Scientist: The target is the AlpA family phage regulatory protein from Enterobacterales: MNNNISETYGLLPKTGFVRQRTLMPCLPFSHATLWRRVSAGTFPKPVKISAKITAWRAEDIRDWMNEQNSFYLN

The starting nanobody, numbered sequentially like the target, is: QVQLVETGGGLVQAGGSLRLSCATSGFVSYNDVPGWYRQAPGKERELVASIYGGRRINYADSVKGRFTISRDNAKNTISLEMNSLKPDDTAVYYCNIRDRHDENDNNWGQGTQVTVSS

The predicted pose of the binder on its target:
């Protein structure tokens, strides 16, 4: 029903780092689900840029999004 | 950091099968790249198979169609199913887990010997 992956994919930069605030609107799930999936190995883990800055590499998020889409390409 | 223990090696006749298992001491994240490598006497260590994310798998040309890599995050295990083994597959097999963006691969286990007799 919901086909947000293509729209979400287009909202992220191709490279660089995104913090959780910028990432959450691109995802179809909550903060709690995000961290649960990171812990389960089903969503990319972030990188600690500094003691107070945690962010995801955009490439990792895009790789994950592309895997969700590959179901429809076959 | 992450400890790696390879098991499942042994002596097998050509055409036979083995299943290697790698127990990891820690969690393997989505963007980690677990893989199997091998080193025959007098040769450089080479990649055999790796898996990135849920299903992005890379095999060495020499093992395509014969070997299958898999991961089980719930059991912290990375496996290599080896079929149609050849004498040229004789080597010590190592598992390793790389970060997609980290090129440092100095974290190796002791490996498990695979010997394929003709």
């Amino acid at each position: 029903m919901n086909n947000n992956i293509s729209e979400t994919y287009g909202l992220l930069p191709k490279t660089g780092f995104v913090r959780q605030r910028t990432l959450m609107p691109c995802l179809p799930f909550s903060h709690a689900t995000l961290w649960r999936r990171v812990s389960a190995g089903t969503f990319p883990k972030p990188v600690k840029i500094s003691a107070k800055i945690t962010a995801w590499r955009a490439e990792d998020i895009r790789d994950w999004m592309n895997e969700q889409n590959s179901f429809y390409l076959n | 950091q992450v400890q790696l223990v390879e098991t499942g090696g042994g002596l097998v006749q050509a055409g036979g099968s083995l299943r290697l298992s790698c127990a990891t001491s820690g969690f393997v994240s989505y963007n980690d790249v677990p893989g199997w490598y091998r080193q025959a006497p007098g040769k450089e260590r080479e990649l055999v198979a790796s898996i990135y994310g849920g299903r992005r798998i890379n095999y060495a040309d020499s093992v395509k169609g014969r070997f299958t890599i898999s991961r089980d995050n719930a059991k912290n295990t990375i496996s290599l199913e080896m079929n149609s083994l050849k004498p040229d597959d004789t080597a010590v097999y190592y598992c390793n887990i790389r970060d997609r963006h980290d090129e440092n691969d100095n974290n190796w286990g002791q490996g498990t010997q695979v010997t394929v007799s003709s």

Colleague: Every structure and binding effect here is computed, and none is measured.

Scientist: The first design changes the binder's arginine 56 to lysine, in CDR2. Is it predicted to bind less well than the start?

Colleague: Yes, less well, so the start remains the running best. Arg56 forms a salt bridge with target Glu67 and hydrogen-bonds to the backbone of target Asp63. Lysine keeps the charge but finds no reliable placement, suggesting that arginine's reach and branched tip matter.

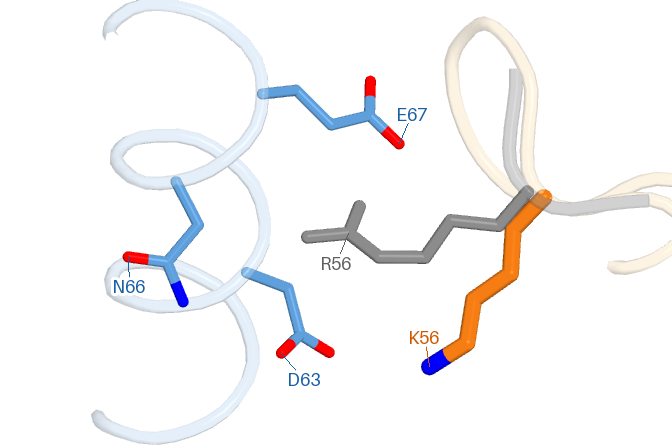
Arginine 56 to lysine near target Asp63, Asn66 and Glu67, with the old side chain gray, the new one orange and target residues blue. In every panel, a dashed line is a polar contact in that particular model; the text follows the consensus of the predictions, so the two can differ.

Scientist: How does replacing the binder's glycine 54 with alanine, also in CDR2, alter the modelled interaction?

Colleague: It leaves it about the same, so glycine stays. Either residue hydrogen-bonds to target Glu67 through its backbone, and the methyl group adds no contact.

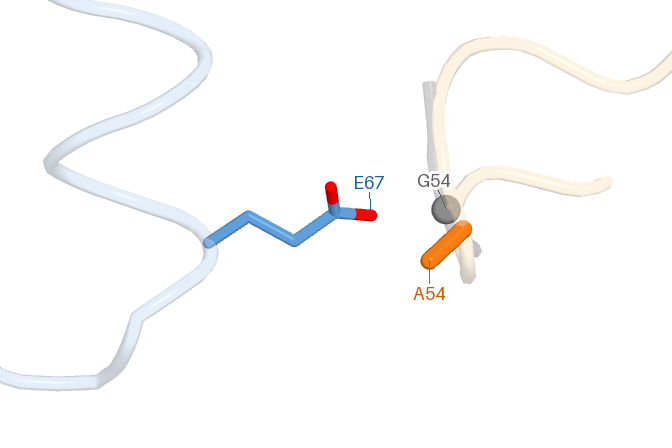
Glycine 54 to alanine beside target Glu67.

Scientist: Tell me plainly whether phenylalanine 27 to valine with isoleucine 57 to threonine helps or harms predicted binding.

Colleague: It helps, and this becomes the running best. In CDR1, Phe27 lies against target Ser39, Ala40 and Gly41, while valine touches only Ala40. Binder position 57, in CDR2, makes no lasting contact either way. The contacts don't explain the gain, and neither replacement can take the credit alone.

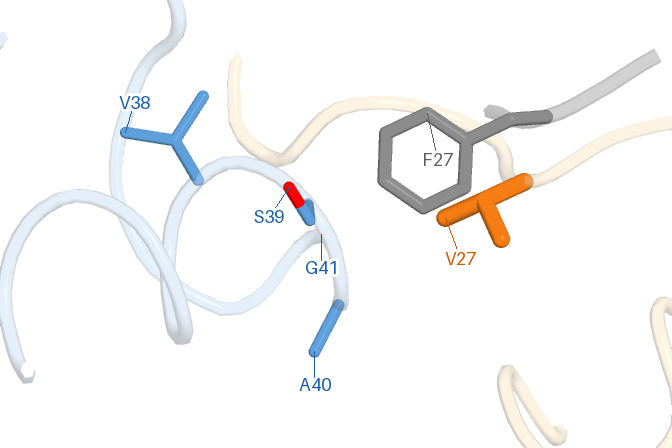
Phenylalanine 27 to valine near target Val38, Ser39, Ala40 and Gly41.

Scientist: Is the arginine 56 to isoleucine design expected to bind less well than the running best?

Colleague: Yes, less well, so arginine stays. Isoleucine rests against target Glu67 but loses the salt bridge and the hydrogen bond to the target's Asp63 backbone. A hydrocarbon side chain seems a poor partner for this acidic patch.

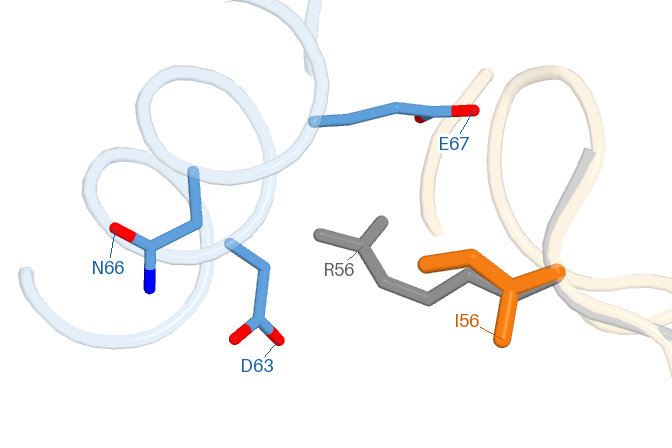
Arginine 56 to isoleucine near target Asp63, Asn66 and Glu67.

Scientist: What do tyrosine 30 to methionine and asparagine 31 to lysine, both in CDR1, do to the computed interaction?

Colleague: They diminish it greatly and are dropped. Tyr30 covers target Thr42, Phe43, Pro44 and Trp64 and hydrogen-bonds to Glu67. Asn31 hydrogen-bonds to target Asp60 and the Lys45 backbone. The variant has no dependable bound arrangement, and either replacement could be responsible.

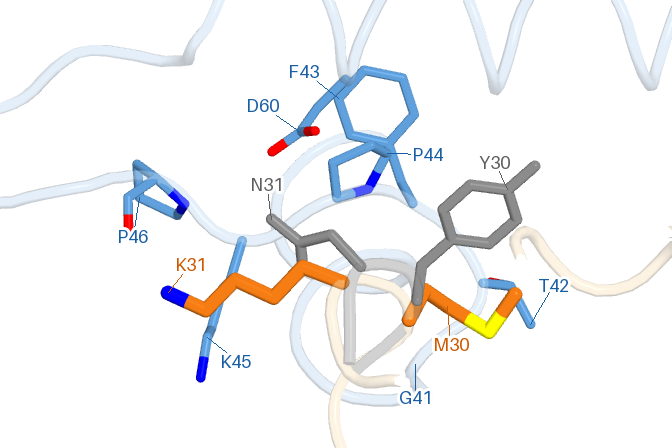
Tyrosine 30 to methionine and asparagine 31 to lysine, overlaid on the earlier pose near target Phe43, Pro44, Lys45 and Asp60.

Scientist: Does arginine 55 to glycine with arginine 56 to lysine help or harm in the predictions?

Colleague: It harms, badly, so both CDR2 arginines stay. Arg55 lies against target Glu67 and Phe71, and its backbone bonds to Glu67. Neither new residue holds the target steadily. Binder Tyr30 gains contact with target Gly41, but other links go, including binder Asp32 to target Lys45 and binder Tyr52 to target Asp63.

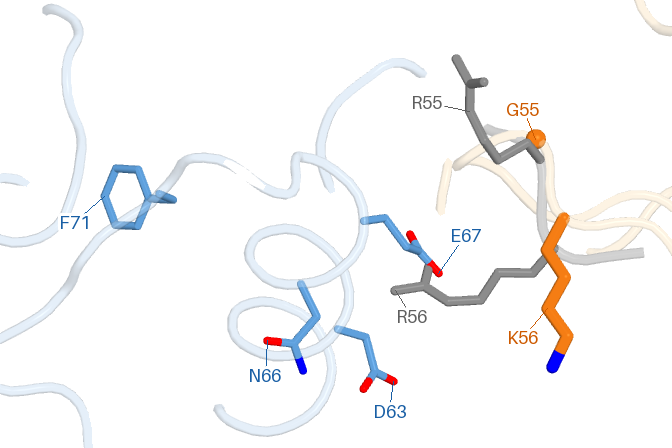
Arginine 55 to glycine and arginine 56 to lysine near target Asp63, Glu67 and Phe71.

Scientist: Is tyrosine 30 to leucine predicted to bind less well than the running best?

Colleague: Yes, far less well, and it is dropped. The binder no longer settles convincingly on the target. Leucine is hydrophobic, but it probably cannot match the ring's coverage around target Pro44 and Trp64, and it cannot offer Glu67 a side-chain hydrogen bond.

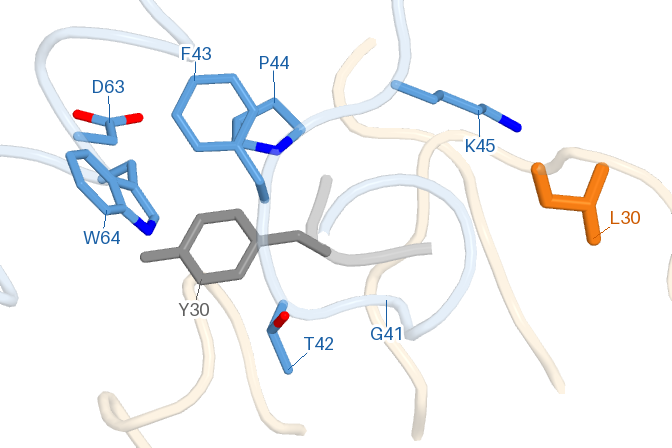
Tyrosine 30 to leucine, overlaid on the earlier pose near target Phe43, Pro44 and Trp64.

Scientist: State how aspartate 32 to serine, in CDR1, alters the modelled interaction.

Colleague: It leaves it essentially unaltered, and aspartate stays. Serine gives up the salt bridge with target Lys45 and makes no lasting contact, so that charge pair apparently contributes little.

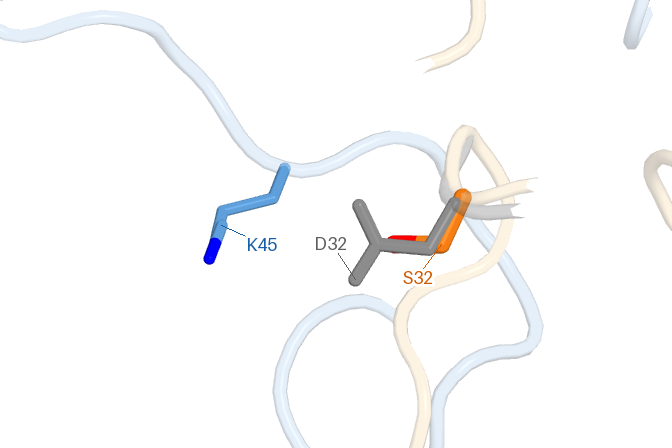
Aspartate 32 to serine beside target Lys45.

Scientist: Does arginine 55 to valine with arginine 100 to leucine help or harm expected binding?

Colleague: It harms severely, so neither is kept. Arg100, in CDR3, forms salt bridges with target Asp60 and Asp63, while Arg55 sits by target Glu67. The variant has no trustworthy placement. Removing positive charge opposite an acidic surface is a plausible cause, though the replacements can't be separated.

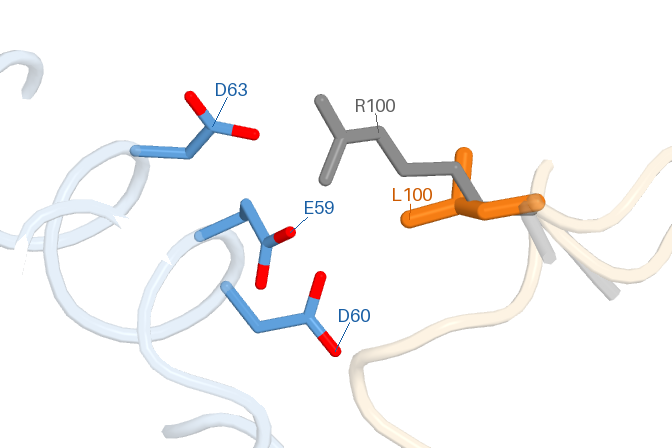
Arginine 100 to leucine, overlaid on the earlier pose near target Glu59, Asp60 and Asp63.

Scientist: Is valine 27 to leucine with arginine 56 to tyrosine computed to bind less well than the running best?

Colleague: Yes, much less well, and both are dropped. Leu27 reaches target Ser39 and Gly41 as well as Ala40, but binder framework residue Asn73 loses its hydrogen bond to the Ala40 backbone. Tyr56 keeps the bond to the target's Asp63 backbone but loses the Glu67 salt bridge. That fits the earlier losses at 56, although leucine may contribute.

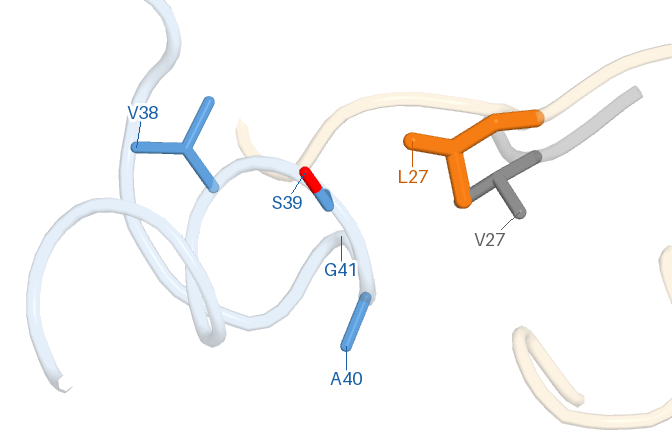
Valine 27 to leucine near target Val38, Ser39, Ala40 and Gly41.

Scientist: How does tyrosine 30 to tryptophan alter the predicted interaction?

Colleague: It enhances it, giving a new running best. Tryptophan keeps tyrosine's contacts, including the hydrogen bond to target Glu67, and also reaches target Asp63, with which binder Arg56 gains a salt bridge. The Asp32 salt bridge, the Tyr52 hydrogen bond and Asn31's packing against target Asp60 are lost, but the larger ring's coverage seems to outweigh them.

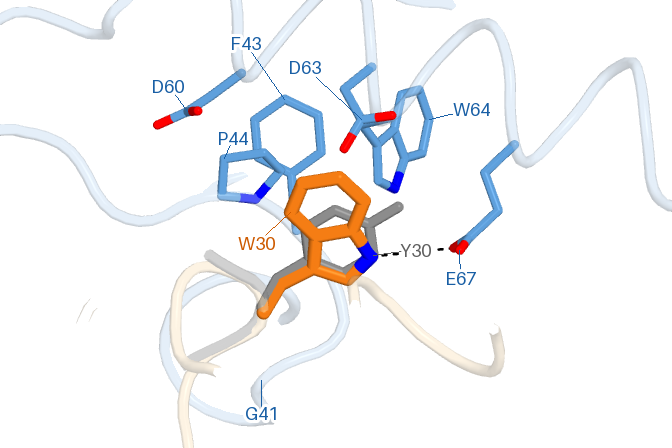
Tyrosine 30 to tryptophan near target Phe43, Pro44, Asp63, Trp64 and Glu67.

Scientist: Tell me plainly whether asparagine 31 to tryptophan helps or harms modelled binding.

Colleague: It harms greatly, so asparagine stays. Its small amide sits against target Pro44 and bonds to Asp60 and the Lys45 backbone. With tryptophan, no reliable complex emerges, probably because the bulky ring cannot reproduce that polar fit.

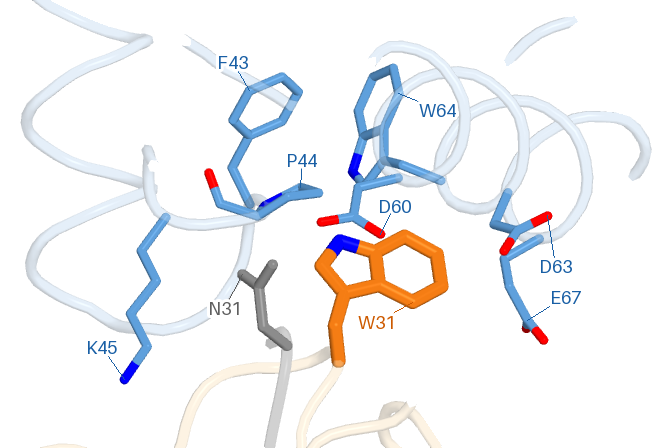
Asparagine 31 to tryptophan near target Pro44, Lys45 and Asp60.

Scientist: Is tryptophan 30 to aspartate expected to bind less well than the running best?

Colleague: Yes, far less well, and tryptophan stays. The binder's placement becomes uncertain. Aspartate removes the ring and would bring negative charge near target Asp63 and Glu67, and both changes probably hurt.

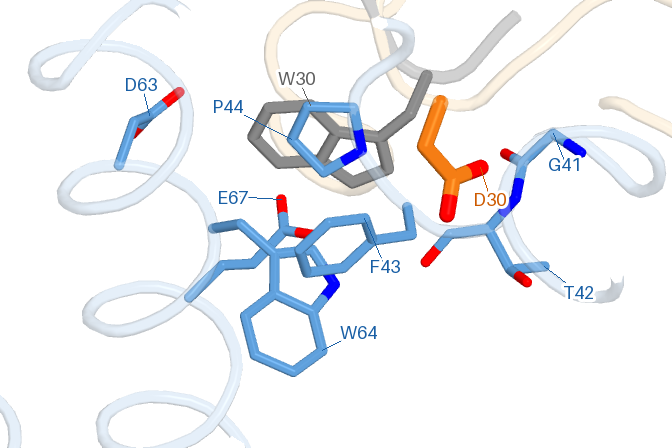
Tryptophan 30 to aspartate, overlaid on the earlier pose near target Pro44, Asp63, Trp64 and Glu67.

Scientist: With Val27, Trp30 and Thr57 in the binder, what does glycine 54 to alanine do to the computed interaction?

Colleague: It enhances it, and this becomes the running best. The backbone bond to target Glu67 persists. Binder Trp30 now also leans on Glu67, Asn31 regains its packing against target Asp60, and Asp32 its salt bridge, while Arg56 loses its bridge to target Asp63. Alanine may steady the loop, but its earlier neutral result shows that the benefit depends on the surrounding sequence.

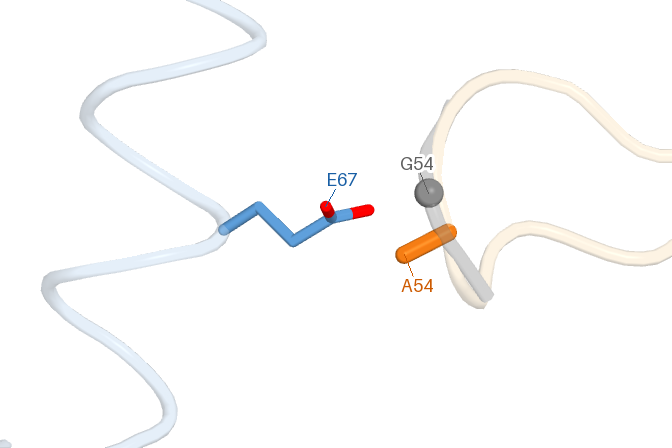
Glycine 54 to alanine beside target Glu67.

Scientist: Does aspartate 32 to tyrosine help or harm predicted binding?

Colleague: It harms considerably and is dropped. Tyrosine only grazes target Lys45, and binder Trp30 loses its hydrogen bond to target Glu67, though Arg56 gains contact there. Since serine was tolerated, the ring's bulk is a likelier cause than the missing salt bridge.

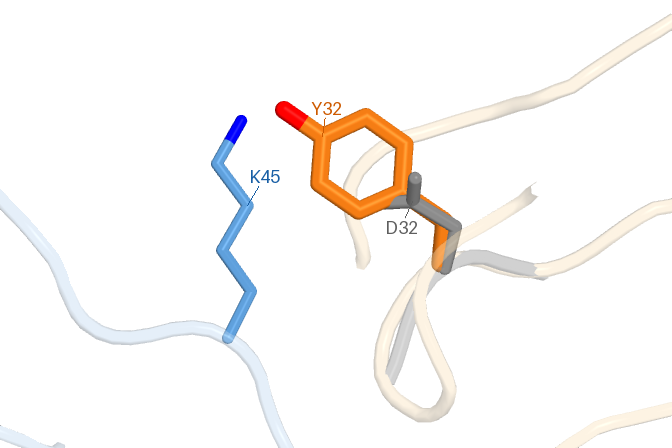
Aspartate 32 to tyrosine beside target Lys45.

Scientist: Is alanine 54 to serine modelled to bind less well than the running best?

Colleague: No, about as well, so alanine stays. Serine adds a hydrogen bond to target Glu67, and binder Arg56 gains contact with it, but Trp30 and the Arg55 backbone lose their bonds to that glutamate. It looks like an even trade.

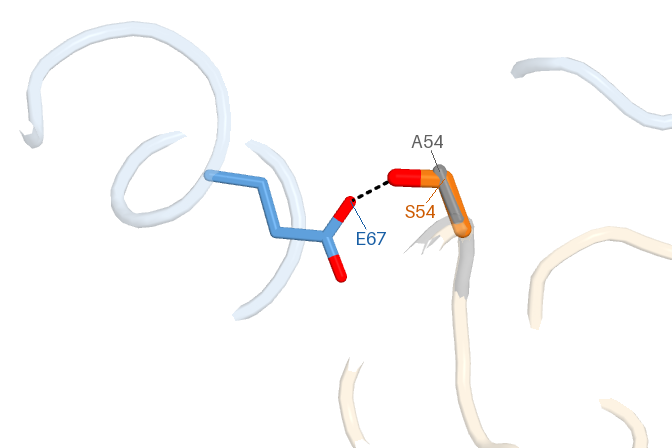
Alanine 54 to serine beside target Glu67.

Scientist: State how asparagine 31 to isoleucine with histidine 101 to arginine alters the expected interaction.

Colleague: It is greatly diminished, and neither is kept. His101, in CDR3, lies against target Arg57 and hydrogen-bonds to target Asp60, as Asn31 also does. The variant finds no convincing position. Isoleucine lacks the amide, and arginine might repel target Arg57, so either could be at fault.

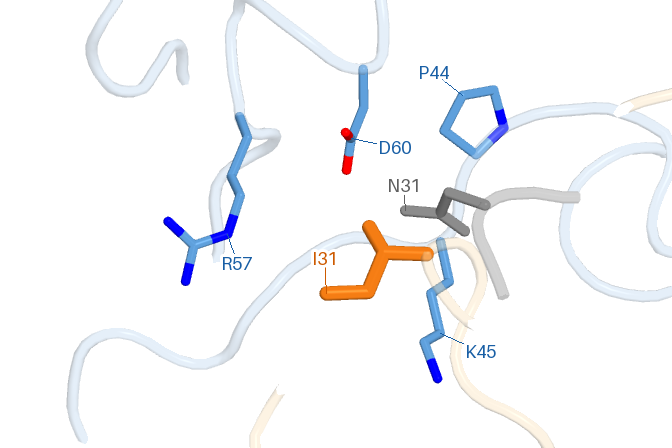
Asparagine 31 to isoleucine, overlaid on the earlier pose near target Pro44, Lys45, Arg57 and Asp60.

Scientist: Does serine 29 to glycine with histidine 101 to phenylalanine help or harm computed binding?

Colleague: It harms badly, so both are dropped. No dependable complex emerges. Glycine removes the CDR1 side chain resting on target Lys45, and phenylalanine lacks histidine's nitrogens for bonding to target Asp60. Their separate effects are unknown.

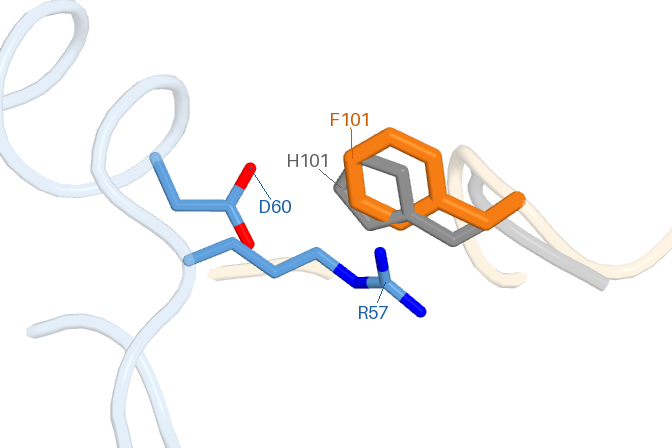
Histidine 101 to phenylalanine, overlaid on the earlier pose near target Arg57 and Asp60.

Scientist: Which design is best overall?

Colleague: The one combining phenylalanine 27 to valine, tyrosine 30 to tryptophan, glycine 54 to alanine and isoleucine 57 to threonine. It is predicted to bind far better than the start, with a confidently modelled interface.

Its sequence is: QVQLVETGGGLVQAGGSLRLSCATSGVVSWNDVPGWYRQAPGKERELVASIYGARRTNYADSVKGRFTISRDNAKNTISLEMNSLKPDDTAVYYCNIRDRHDENDNNWGQGTQVTVSS

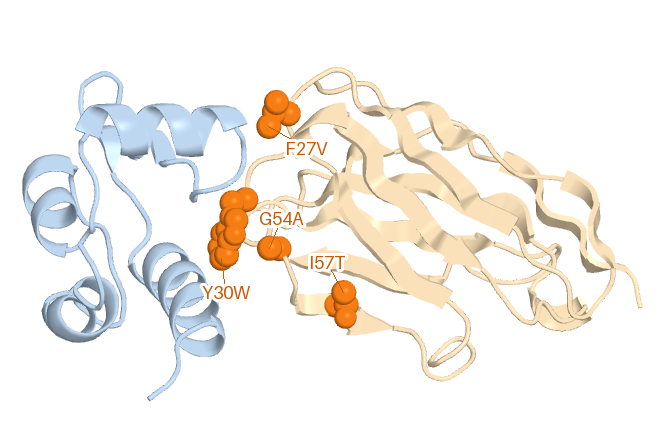
The whole final complex, with the target pale blue, the binder pale orange and side chains that differ from the start as orange spheres.

Scientist: What does this target want from a binder?

Colleague: The predictions favor a large aromatic hydrogen-bond donor at binder position 30, preferably tryptophan, covering target Thr42, Phe43, Pro44 and Trp64. Beside it, they favor the small polar Asn31. The target's acidic Asp60, Asp63 and Glu67 suit arginine at binder position 56, and probably Arg55, Arg100 and His101, though those were changed only alongside other residues.

Small side chains suit binder positions 54, with alanine or serine, and 32, with aspartate or serine. Val27 and Thr57 are supported only as a pair. The predictions argue against leucine or aspartate at 30, bulky rings at 31 or 32, and giving up arginine at 56, even for lysine.